The target is a DUF559 domain-containing protein from the Rhizobium/Agrobacterium group.

Target sequence: MADHTGKKASKRHPGKTAQARRLRRDETDAEYRLWYELKSRRLNDFKFSRQVPLGPYIADFVCREKMLIVELDGSQHASSTHDRQRTLWLNTQGYAVLRFWNHEIFEELSQTLDTILVVLNTGTFLPDHPDRYSPALATGNRHQ

Starting antibody Fv, with each chain numbered sequentially: VH: QITLKESGPTLVKPTQTLTLTCTFSGFSLRESGVEISWIRQPPGKALEWLASIDPPDLDDYNPSLKSRLTVTKDTSKNQVVLTMTNMDPVDTATYYCAREFNQYFDYWGQGTLVTVSS VL: DIQMTQSPSSLSTSVGDRVTITCRASQDIGELLAWYQQKPGKAPKLLIYDASNLQSGVASRFSGSGSGTDFTFTISSLQPEDVATYFCQQTDPEPLTFGQGTKLEIK

Folding the sequences together gives this model.
């Protein structure tokens, strides 16, 4: 039967396959691109580590001195319950969480680094939207 | 199983260019958050970091040797290549490739001794 | 560049003894230090990262401590298979630099 020329289904999505491969490459490259700017204290002498285990989670980039987590988000917009639970848990552990889209690393790197520095230097950030910055909660507060 | 292996000449004459290849398996650069690094150890002396390279080709070099070093990769072959120009007898060392994570090296190749003499 | 200095340069002791090796950085590197074991004719093996964190699969008799400029590596009870040279490495700024090594032998 020629009704299921499965080649039609695979051919119906050639652009999506190429797009998916491109998006995955961009996500990996964004993480390495930001790490290049953060490694070896390159960002104003602040030390970052990457892929840091924290409880049941792994944080993308952590400055332990400032209790700051920097996270990169891919093409998938995840305001899921799991992501909010993760962020809340990290906030209760004393970490602030600062988020950027992968495309911001490529398109707005200077602004991204400036935003990270504002949080590192001041310990706060007044976000233009709530998904950008999640401050540490008082129970995990680092008053020392 | 994570492995790295160095290959290339074991004897080089002064002024010649050294080319070494690191072939690795058991991990993918794009999925591991790691880099590939070259480190050498002259006989009886400390290890010396030479260079690192990652998937987007954001390479780094030891500043003292930067003018002599080039690192490149072929991700389709899981290979990284080190080129070092103008070799001198003081460059005699065991050359290692290693997997770098957070600026420390969690897996190393067995190393290859390169002797530079006329 | 950050210079890493190890002490002693060599050490000979008995099976079962406690071994202590020190590493000094020429400037404050926080806890950004790794320790490696290199057996004769072999590549280095990572034992400890971030001064005190034991790498997966490494025996619990190995430990590390310290911060700032002074670091200590300890083997709580020396075993015959621990004959090796031990190196520290700072993981702070580039260029990444290593100590000159401590050769450990059994009497």
């Amino acid at each position: 039967m020629a009704d299921h020329t499965g080649k039609k289904a695979s051919k119906r999505h050639p652009g999506k396959t190429a797009q998916a491969r491109r998006l995955r490459r961009d996500e990996t490259d964004a993480e390495y691109r930001l790490w290049y700017e953060l490694k070896s204290r390159r960002l104003n002498d602040f030390k970052f580590s990457r892929q840091v285990p924290l409880g049941p989670y792994i944080a993308d980039f952590v400055c332990r001195e400032k209790m700051l987590i920097v996270e990169l988000d891919g093409s998938q917009h995840a305001s899921s319950t799991h992501d909010r639970q993760r962020t809340l848990w990290l906030n209760t552990q004393g970490y602030a969480v600062l988020r950027f889209w992968n495309h911001e690393i490529f398109e707005e790197l200077s602004q991204t680094l400036d935003t990270i520095l504002v949080v590192l230097n001041t310990g706060t950030f007044l976000p233009d939207h709530p998904d950008r910055y999640s401050p540490a909660l008082a129970t995990g507060n680092r008053h020392q | 199983q994570i492995t790295l292996k160095e290959s290339g000449p074991t004897l080089v004459k002064p002024t010649q260019t050294l080319t070494l290849t690191c072939t690795f398996s058991g991990f993918s650069l794009r999925e591991s958050g790691v880099e590939i690094s070259w480190i050498r150890q002259p006989p009886g002396k400390a290890l010396e970091w030479l260079a690192s390279i990652d998937p987007p080709d954001l390479d780094d070099y030891n500043p003292s040797l930067k003018s002599r070093l080039t690192v490149t990769k072929d991700t389709s072959k899981n290979q990284v290549v080190l080129t070092m120009t103008n070799m001198d007898p003081v460059d005699t060392a065991t050359y290692y490739c290693a997997r770098e994570f957070n600026q420390y090296f969690d897996y190393w190749g067995q190393g290859t001794l390169v002797t530079v003499s006329s | 560049d950050i210079q890493m200095t190890q002490s002693p340069s060599s050490l000979s002791t008995s099976v079962g003894d406690r071994v202590t090796i020190t590493c000094r950085a020429s400037q404050d590197i926080g806890e950004l230090l790794a320790w490696y074991q290199q057996k004769p004719g072999k590549a280095p093996k990572l034992l400890i990262y971030d001064a005190s964190n034991l790498q997966s699969g490494v025996a619990s008799r190995f430990s590390g401590s310290g911060s700032g400029t002074d670091f200590t590596f300890t083997i709580s009870s020396l075993q015959p298979e621990d004959v090796a040279t031990y190196f520290c490495q700072q993981t702070d700024p580039e260029p990444l630099t290593f100590g000159q090594g401590t050769k450990l032998e059994i009497k």

All structures and outcomes here are computed rather than measured, and real binding may differ.

The first variant changes H: glutamate 35 to glutamine, in CDR-H1 (H: and L: mark the binder's heavy and light chains; target residues have no prefix). The glutamate hydrogen-bonds to Trp35 and forms a salt bridge with Lys39. With this substitution introduced, predicted affinity falls, and the starting design remains the current lead. The glutamine cannot be placed reliably, but since it keeps the size and removes the charge, losing the attraction to Lys39 is a plausible cause.

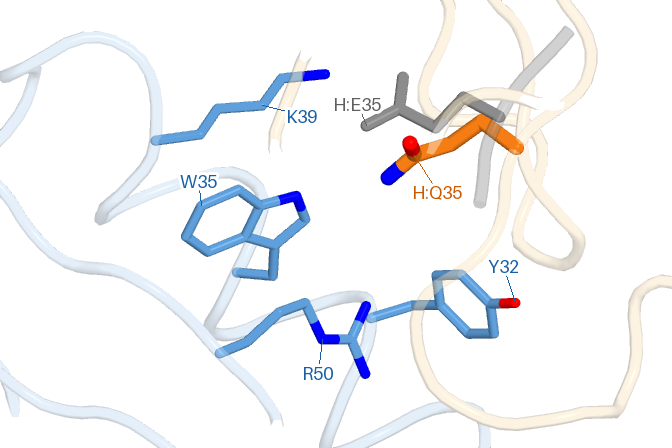
H: glutamate 35 (gray) to glutamine (orange), with target residues Tyr32, Trp35, Lys39 and Arg50 in blue. Only one of the repeated predictions is pictured each time, with dashes for its possible hydrogen bonds; a bond that most other predictions lack is treated as absent in the text.

In CDR-L1, the next variant changes L: leucine 32 to tyrosine. The leucine rests against Lys47. The binder bearing tyrosine is predicted to engage the target far more tightly, and it becomes the current lead. Tyrosine keeps the Lys47 contact and hydrogen-bonds to Arg64, while L:Asp50 gains a salt bridge with Arg64 and the L:Asp92 backbone bonds to Lys47. A side chain with a polar tip probably suits this charged patch better than pure hydrocarbon does.

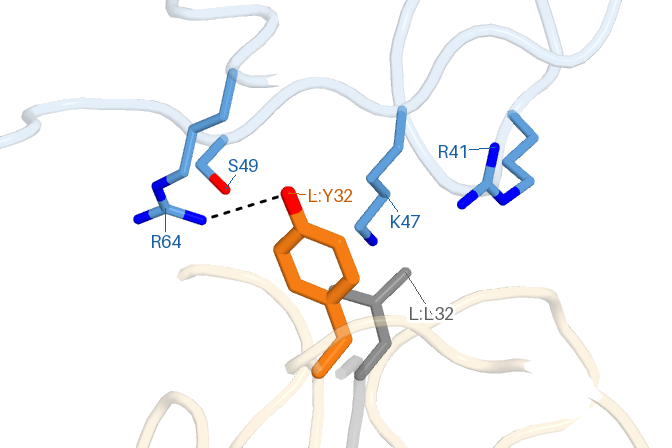
L: leucine 32 to tyrosine, with target Arg41, Lys47, Ser49 and Arg64.

Now consider H: asparagine 102 to tyrosine, in CDR-H3. The asparagine lies against Ser49 and Arg50 and hydrogen-bonds to the Arg50 backbone. This variant is predicted to be strongly affinity-lowering and is set aside. Its modelled arrangement is too uncertain to interpret, though a bulky ring may be unable to replace a small amide so close to the target's main chain.

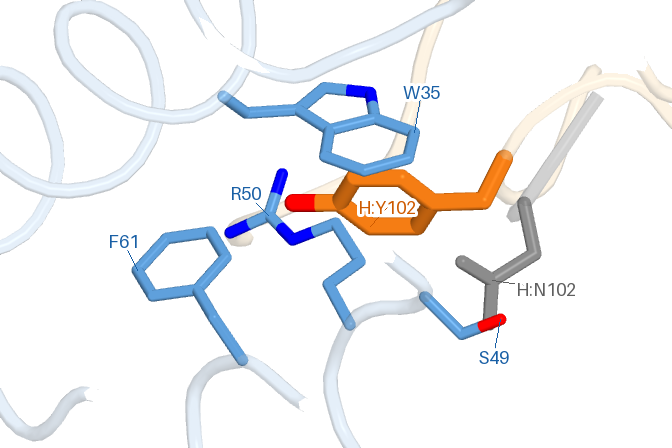
H: asparagine 102 to tyrosine, overlaid on the earlier design's pose, with target Trp35, Ser49, Arg50 and Phe61.

In CDR-L3, take L: proline 93 to arginine. The proline only grazes Ser40. With arginine introduced, computed affinity rises sharply, and the substitution joins the current lead. The arginine lies along Ser40 and Arg41 and forms a salt bridge with Asp45. These gains apparently outweigh the cost of bringing its positive charge near Arg41.

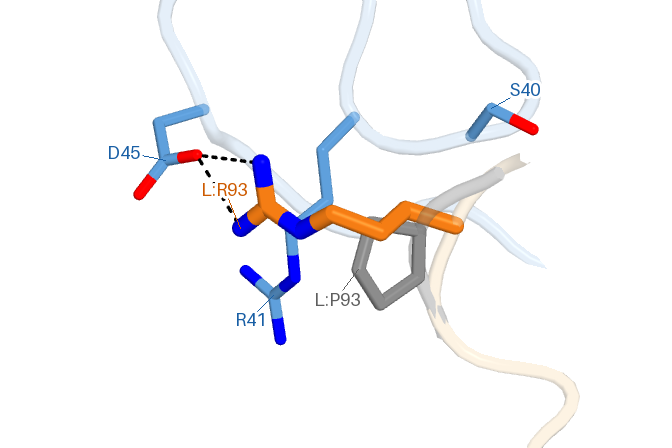
L: proline 93 to arginine, with target Ser40, Arg41 and Asp45.

Back in CDR-H3, a variant changes H: asparagine 102 to phenylalanine, again replacing the residue that touches Ser49 and bonds to the Arg50 backbone. This binder is expected to engage the target far less tightly than the current lead does, so asparagine stays. The ring contacts Arg50 and Gln51 but has no group to supply the hydrogen bond. Both aromatic replacements fare poorly, suggesting that added surface cannot make up for a compact, well-placed polar contact.

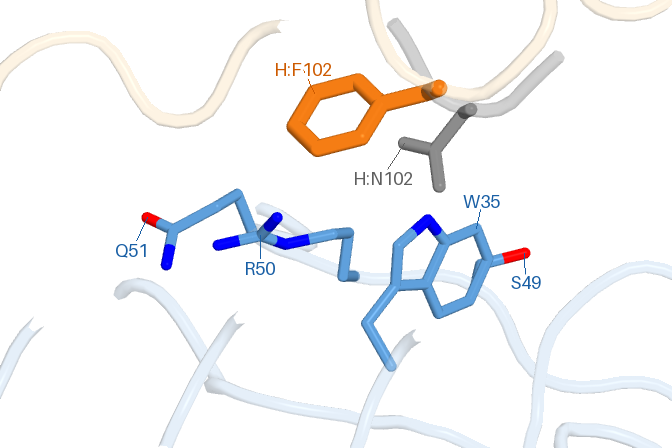
H: asparagine 102 to phenylalanine, with target Trp35, Ser49, Arg50 and Gln51.

In CDR-H2, the next substitution is H: proline 56 to tyrosine. In the current lead, the proline touches only Tyr32. The variant is predicted to be affinity-preserving and is not carried forward. The new side chain contacts both Asp29 and Tyr32 and hydrogen-bonds to Asp29. An extra hydrogen bond need not help, perhaps because both partners must give up bonds to water to make it.

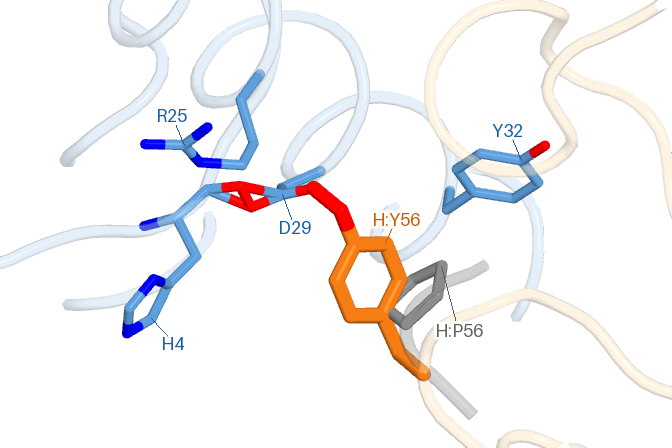
H: proline 56 to tyrosine, with target His4, Arg25, Asp29 and Tyr32.

Changing L: arginine 93 to tyrosine replaces the CDR-L3 residue that lies along Ser40 and Arg41 and pairs with Asp45. With tyrosine introduced, modelled affinity falls, and arginine is retained. Tyrosine still touches Arg41, but it loses Ser40 and offers Asp45 only a neutral hydrogen bond. Nearby, L:Asp92 and L:Glu94 lose backbone hydrogen bonds to Lys47 and Ser40 respectively, although the L:Glu94 side chain now bonds to Ser40. Arginine's advantage may therefore lie in both its charge pair and the way it seats the loop.

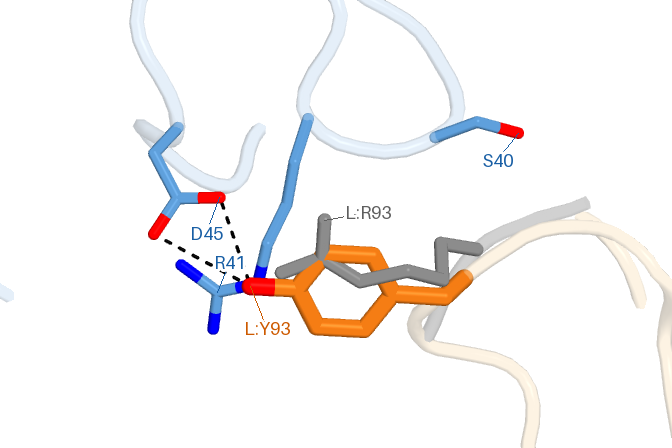
L: arginine 93 to tyrosine, with target Ser40, Arg41 and Asp45.

Next comes L: tyrosine 32 to glutamine. In the model of the current lead, this tyrosine's only contact is with Lys47. The binder bearing glutamine is predicted to engage the target about as tightly as the current lead does, and tyrosine stays. Glutamine also rests against Lys47, while salt bridges from L:Glu31 and L:Asp50 to Arg64 disappear. Neither those bridges nor an aromatic ring seems essential, and a polar residue against Lys47 may be enough.

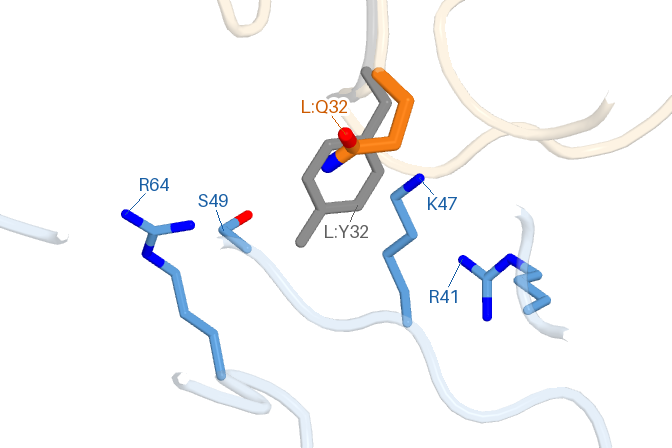
L: tyrosine 32 to glutamine, with target Arg41, Lys47, Ser49 and Arg64.

Another CDR-H2 variant changes H: proline 56 to isoleucine, where the proline sits against Tyr32. It is predicted to be affinity-enhancing and becomes the current lead. Isoleucine touches Asp29, Tyr32 and Arg33, spanning a turn of a target helix, and H:Arg30 gains a contact with Thr28. The branched aliphatic side chain probably fits this surface better than proline or tyrosine, neither of which reaches Arg33.

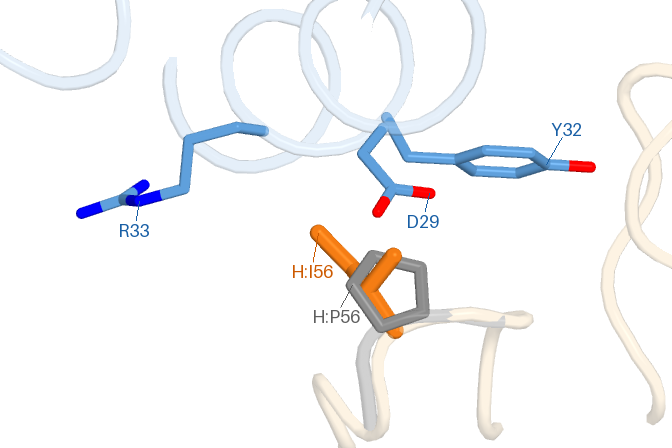
H: proline 56 to isoleucine, with target Asp29, Tyr32 and Arg33.

In CDR-H1, consider H: glycine 33 to serine. The glycine hydrogen-bonds to Tyr32 through its backbone. With serine introduced, predicted affinity holds about steady, and glycine is kept. The serine backbone bonds to both Tyr32 and Arg50. However, H:Leu29 loses its backbone bond to Tyr32, and H:Glu35 trades Trp35 and Lys39 for contacts with Tyr32. The gains and losses appear to cancel, so the H:Glu35 salt bridge may be dispensable when other contacts compensate.

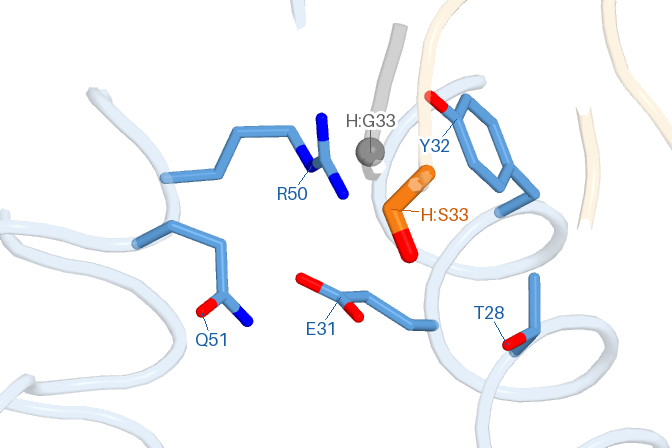
H: glycine 33 to serine, with target Thr28, Glu31, Tyr32, Arg50 and Gln51.

In CDR-L3, a variant changes L: aspartate 92 to asparagine. The aspartate lies against Arg41, forms a salt bridge with it, and bonds to Lys47 through its own backbone. This binder is expected to engage the target about as tightly as the current lead does, and it is not adopted. Asparagine stays against Arg41 and hydrogen-bonds to it, though the Lys47 bond goes and L:Arg93 loses touch with Ser40. A neutral polar partner seems sufficient for Arg41.

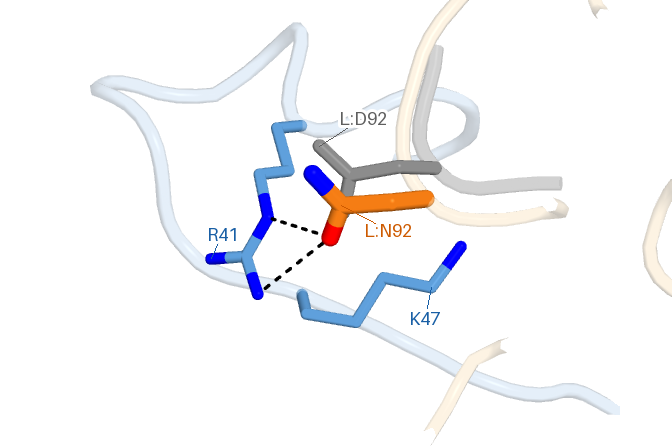
L: aspartate 92 to asparagine, with target Arg41 and Lys47.

One position earlier, take L: threonine 91 to tryptophan. The threonine contributes a backbone hydrogen bond to Lys47. The variant is computed to be affinity-preserving, and threonine remains. Tryptophan keeps that bond and adds packing against Lys47, but H:Gln103 loses its hydrogen bond to Lys47 and L:Glu94 its salt bridge with Lys39. The large ring may gain about as much as it disrupts.

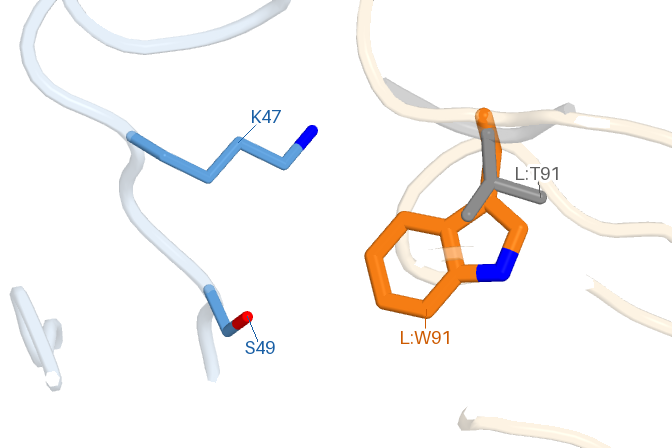
L: threonine 91 to tryptophan, with target Lys47 and Ser49.

The substitution H: arginine 30 to glutamate reverses a charge in CDR-H1. The arginine touches Arg25 and Thr28 and forms a salt bridge with Asp29. With glutamate introduced, modelled affinity is essentially unchanged, and the current lead stands. Glutamate pairs with Arg25 instead, while the H:Gly33 backbone gains a bond to Arg50 and H:Phe101 touches Met1. The target presents both charges here, which may let either sign find a partner.

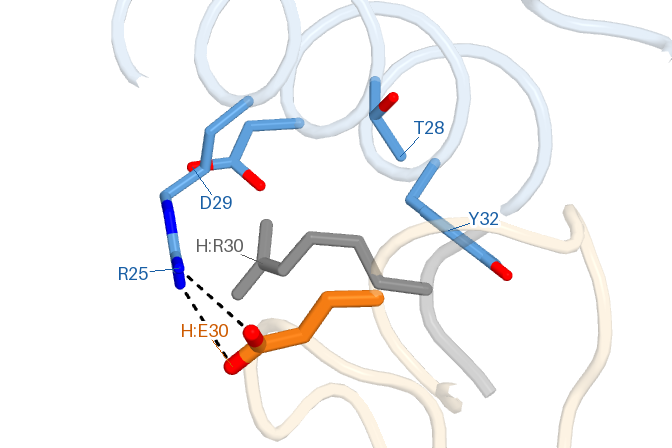
H: arginine 30 to glutamate, with target Arg25, Thr28, Asp29 and Tyr32.

Changing H: arginine 30 to aspartate puts a shorter acid where the arginine reaches Arg25, Thr28 and Asp29. This binder is predicted to engage the target about as tightly as the current lead does, and arginine again stays. Aspartate merely brushes Thr28 and makes no salt bridge. The simplest reading of all three residues is that this side chain contributes little, as is common for charge pairs exposed to water.

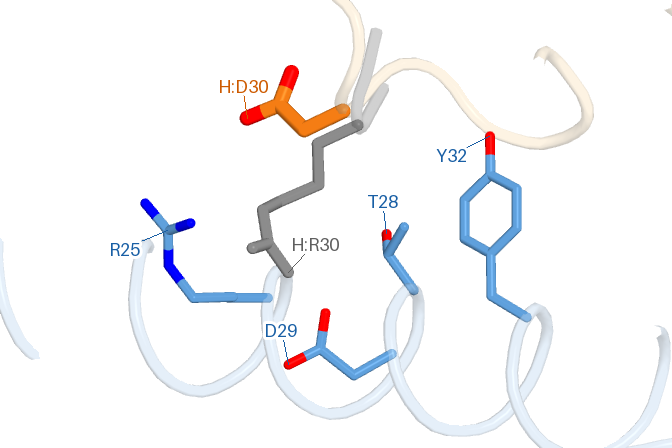
H: arginine 30 to aspartate, with target Arg25, Thr28, Asp29 and Tyr32.

In CDR-H2, the next variant changes H: aspartate 59 to tyrosine. The aspartate has only marginal contact with Tyr36. The variant is predicted to be affinity-preserving and is not kept. The new residue hydrogen-bonds to Tyr36 through its backbone, and the ring makes no contact, which may explain why the choice of side chain matters little.

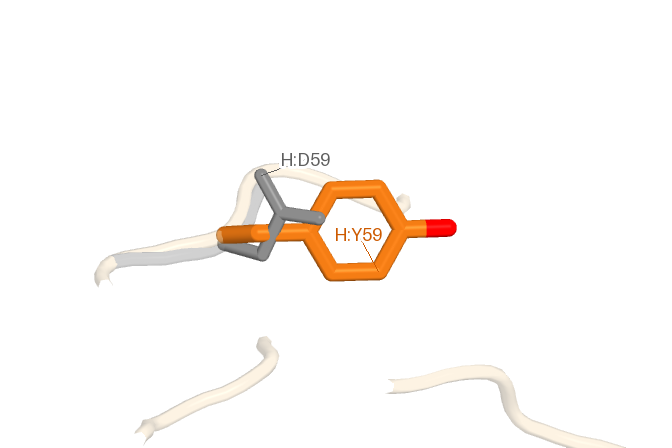
H: aspartate 59 to tyrosine, with no target residue near enough to be drawn.

Returning to CDR-L1, consider L: tyrosine 32 to glutamate. In the current lead, the tyrosine rests against Lys47 and now hydrogen-bonds to Glu65. With glutamate introduced, computed affinity holds roughly steady, and tyrosine is retained. Glutamate keeps the packing against Lys47 and adds a salt bridge to it, while H:Arg30 loses its Thr28 contact. Tyrosine's hydrogen-bond partner varies between models, so what it shares with glutamine and glutamate, polarity beside Lys47, probably matters more than any one bond.

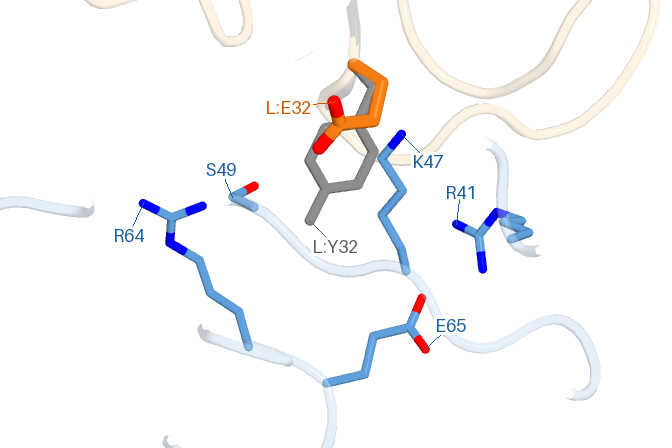
L: tyrosine 32 to glutamate, with target Arg41, Lys47, Ser49, Arg64 and Glu65.

The best design overall combines L: leucine 32 to tyrosine, L: proline 93 to arginine and H: proline 56 to isoleucine. It is predicted to bind far more tightly than the starting design, and its interface is modelled with confidence.

Final sequence: VH: QITLKESGPTLVKPTQTLTLTCTFSGFSLRESGVEISWIRQPPGKALEWLASIDPIDLDDYNPSLKSRLTVTKDTSKNQVVLTMTNMDPVDTATYYCAREFNQYFDYWGQGTLVTVSS VL: DIQMTQSPSSLSTSVGDRVTITCRASQDIGEYLAWYQQKPGKAPKLLIYDASNLQSGVASRFSGSGSGTDFTFTISSLQPEDVATYFCQQTDREPLTFGQGTKLEIK

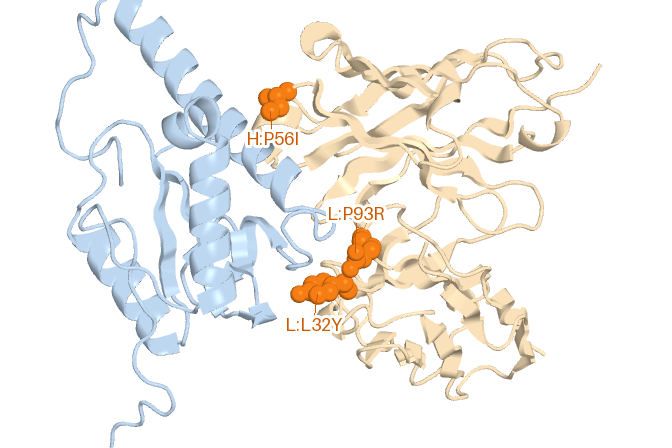
The final complex, with the target in pale blue, the binder in pale orange and the side chains that differ from the start as orange spheres.

Against this target, the predictions favor polar and charged residues along the loop running from Lys39 to Lys47. That means arginine at L:93 to reach Asp45, aspartate or asparagine at L:92 beside Arg41, and tyrosine, glutamine or glutamate at L:32 against Lys47. They also favor keeping the acid at H:35 near Lys39, the small amide at H:102 against the Arg50 backbone, and a branched hydrophobic residue, isoleucine, at H:56 on the helix around Tyr32.

Other modelled contacts are untested by substitution. H:Asp60 and L:Glu94 pair with Lys39 and Arg42, H:Gln103 bonds to Ser40 and Lys47, and H:Leu58 covers Arg33 and Tyr36. H:Asp54 and H:Pro55 join the CDR-H1 backbone in surrounding Tyr32.

Positions H:30, H:33, H:59 and L:91 tolerate the replacements tried, with no predicted gain. The choices the predictions disfavor are an aromatic ring at H:102, glutamine at H:35, leucine at L:32, and proline or tyrosine in place of arginine at L:93.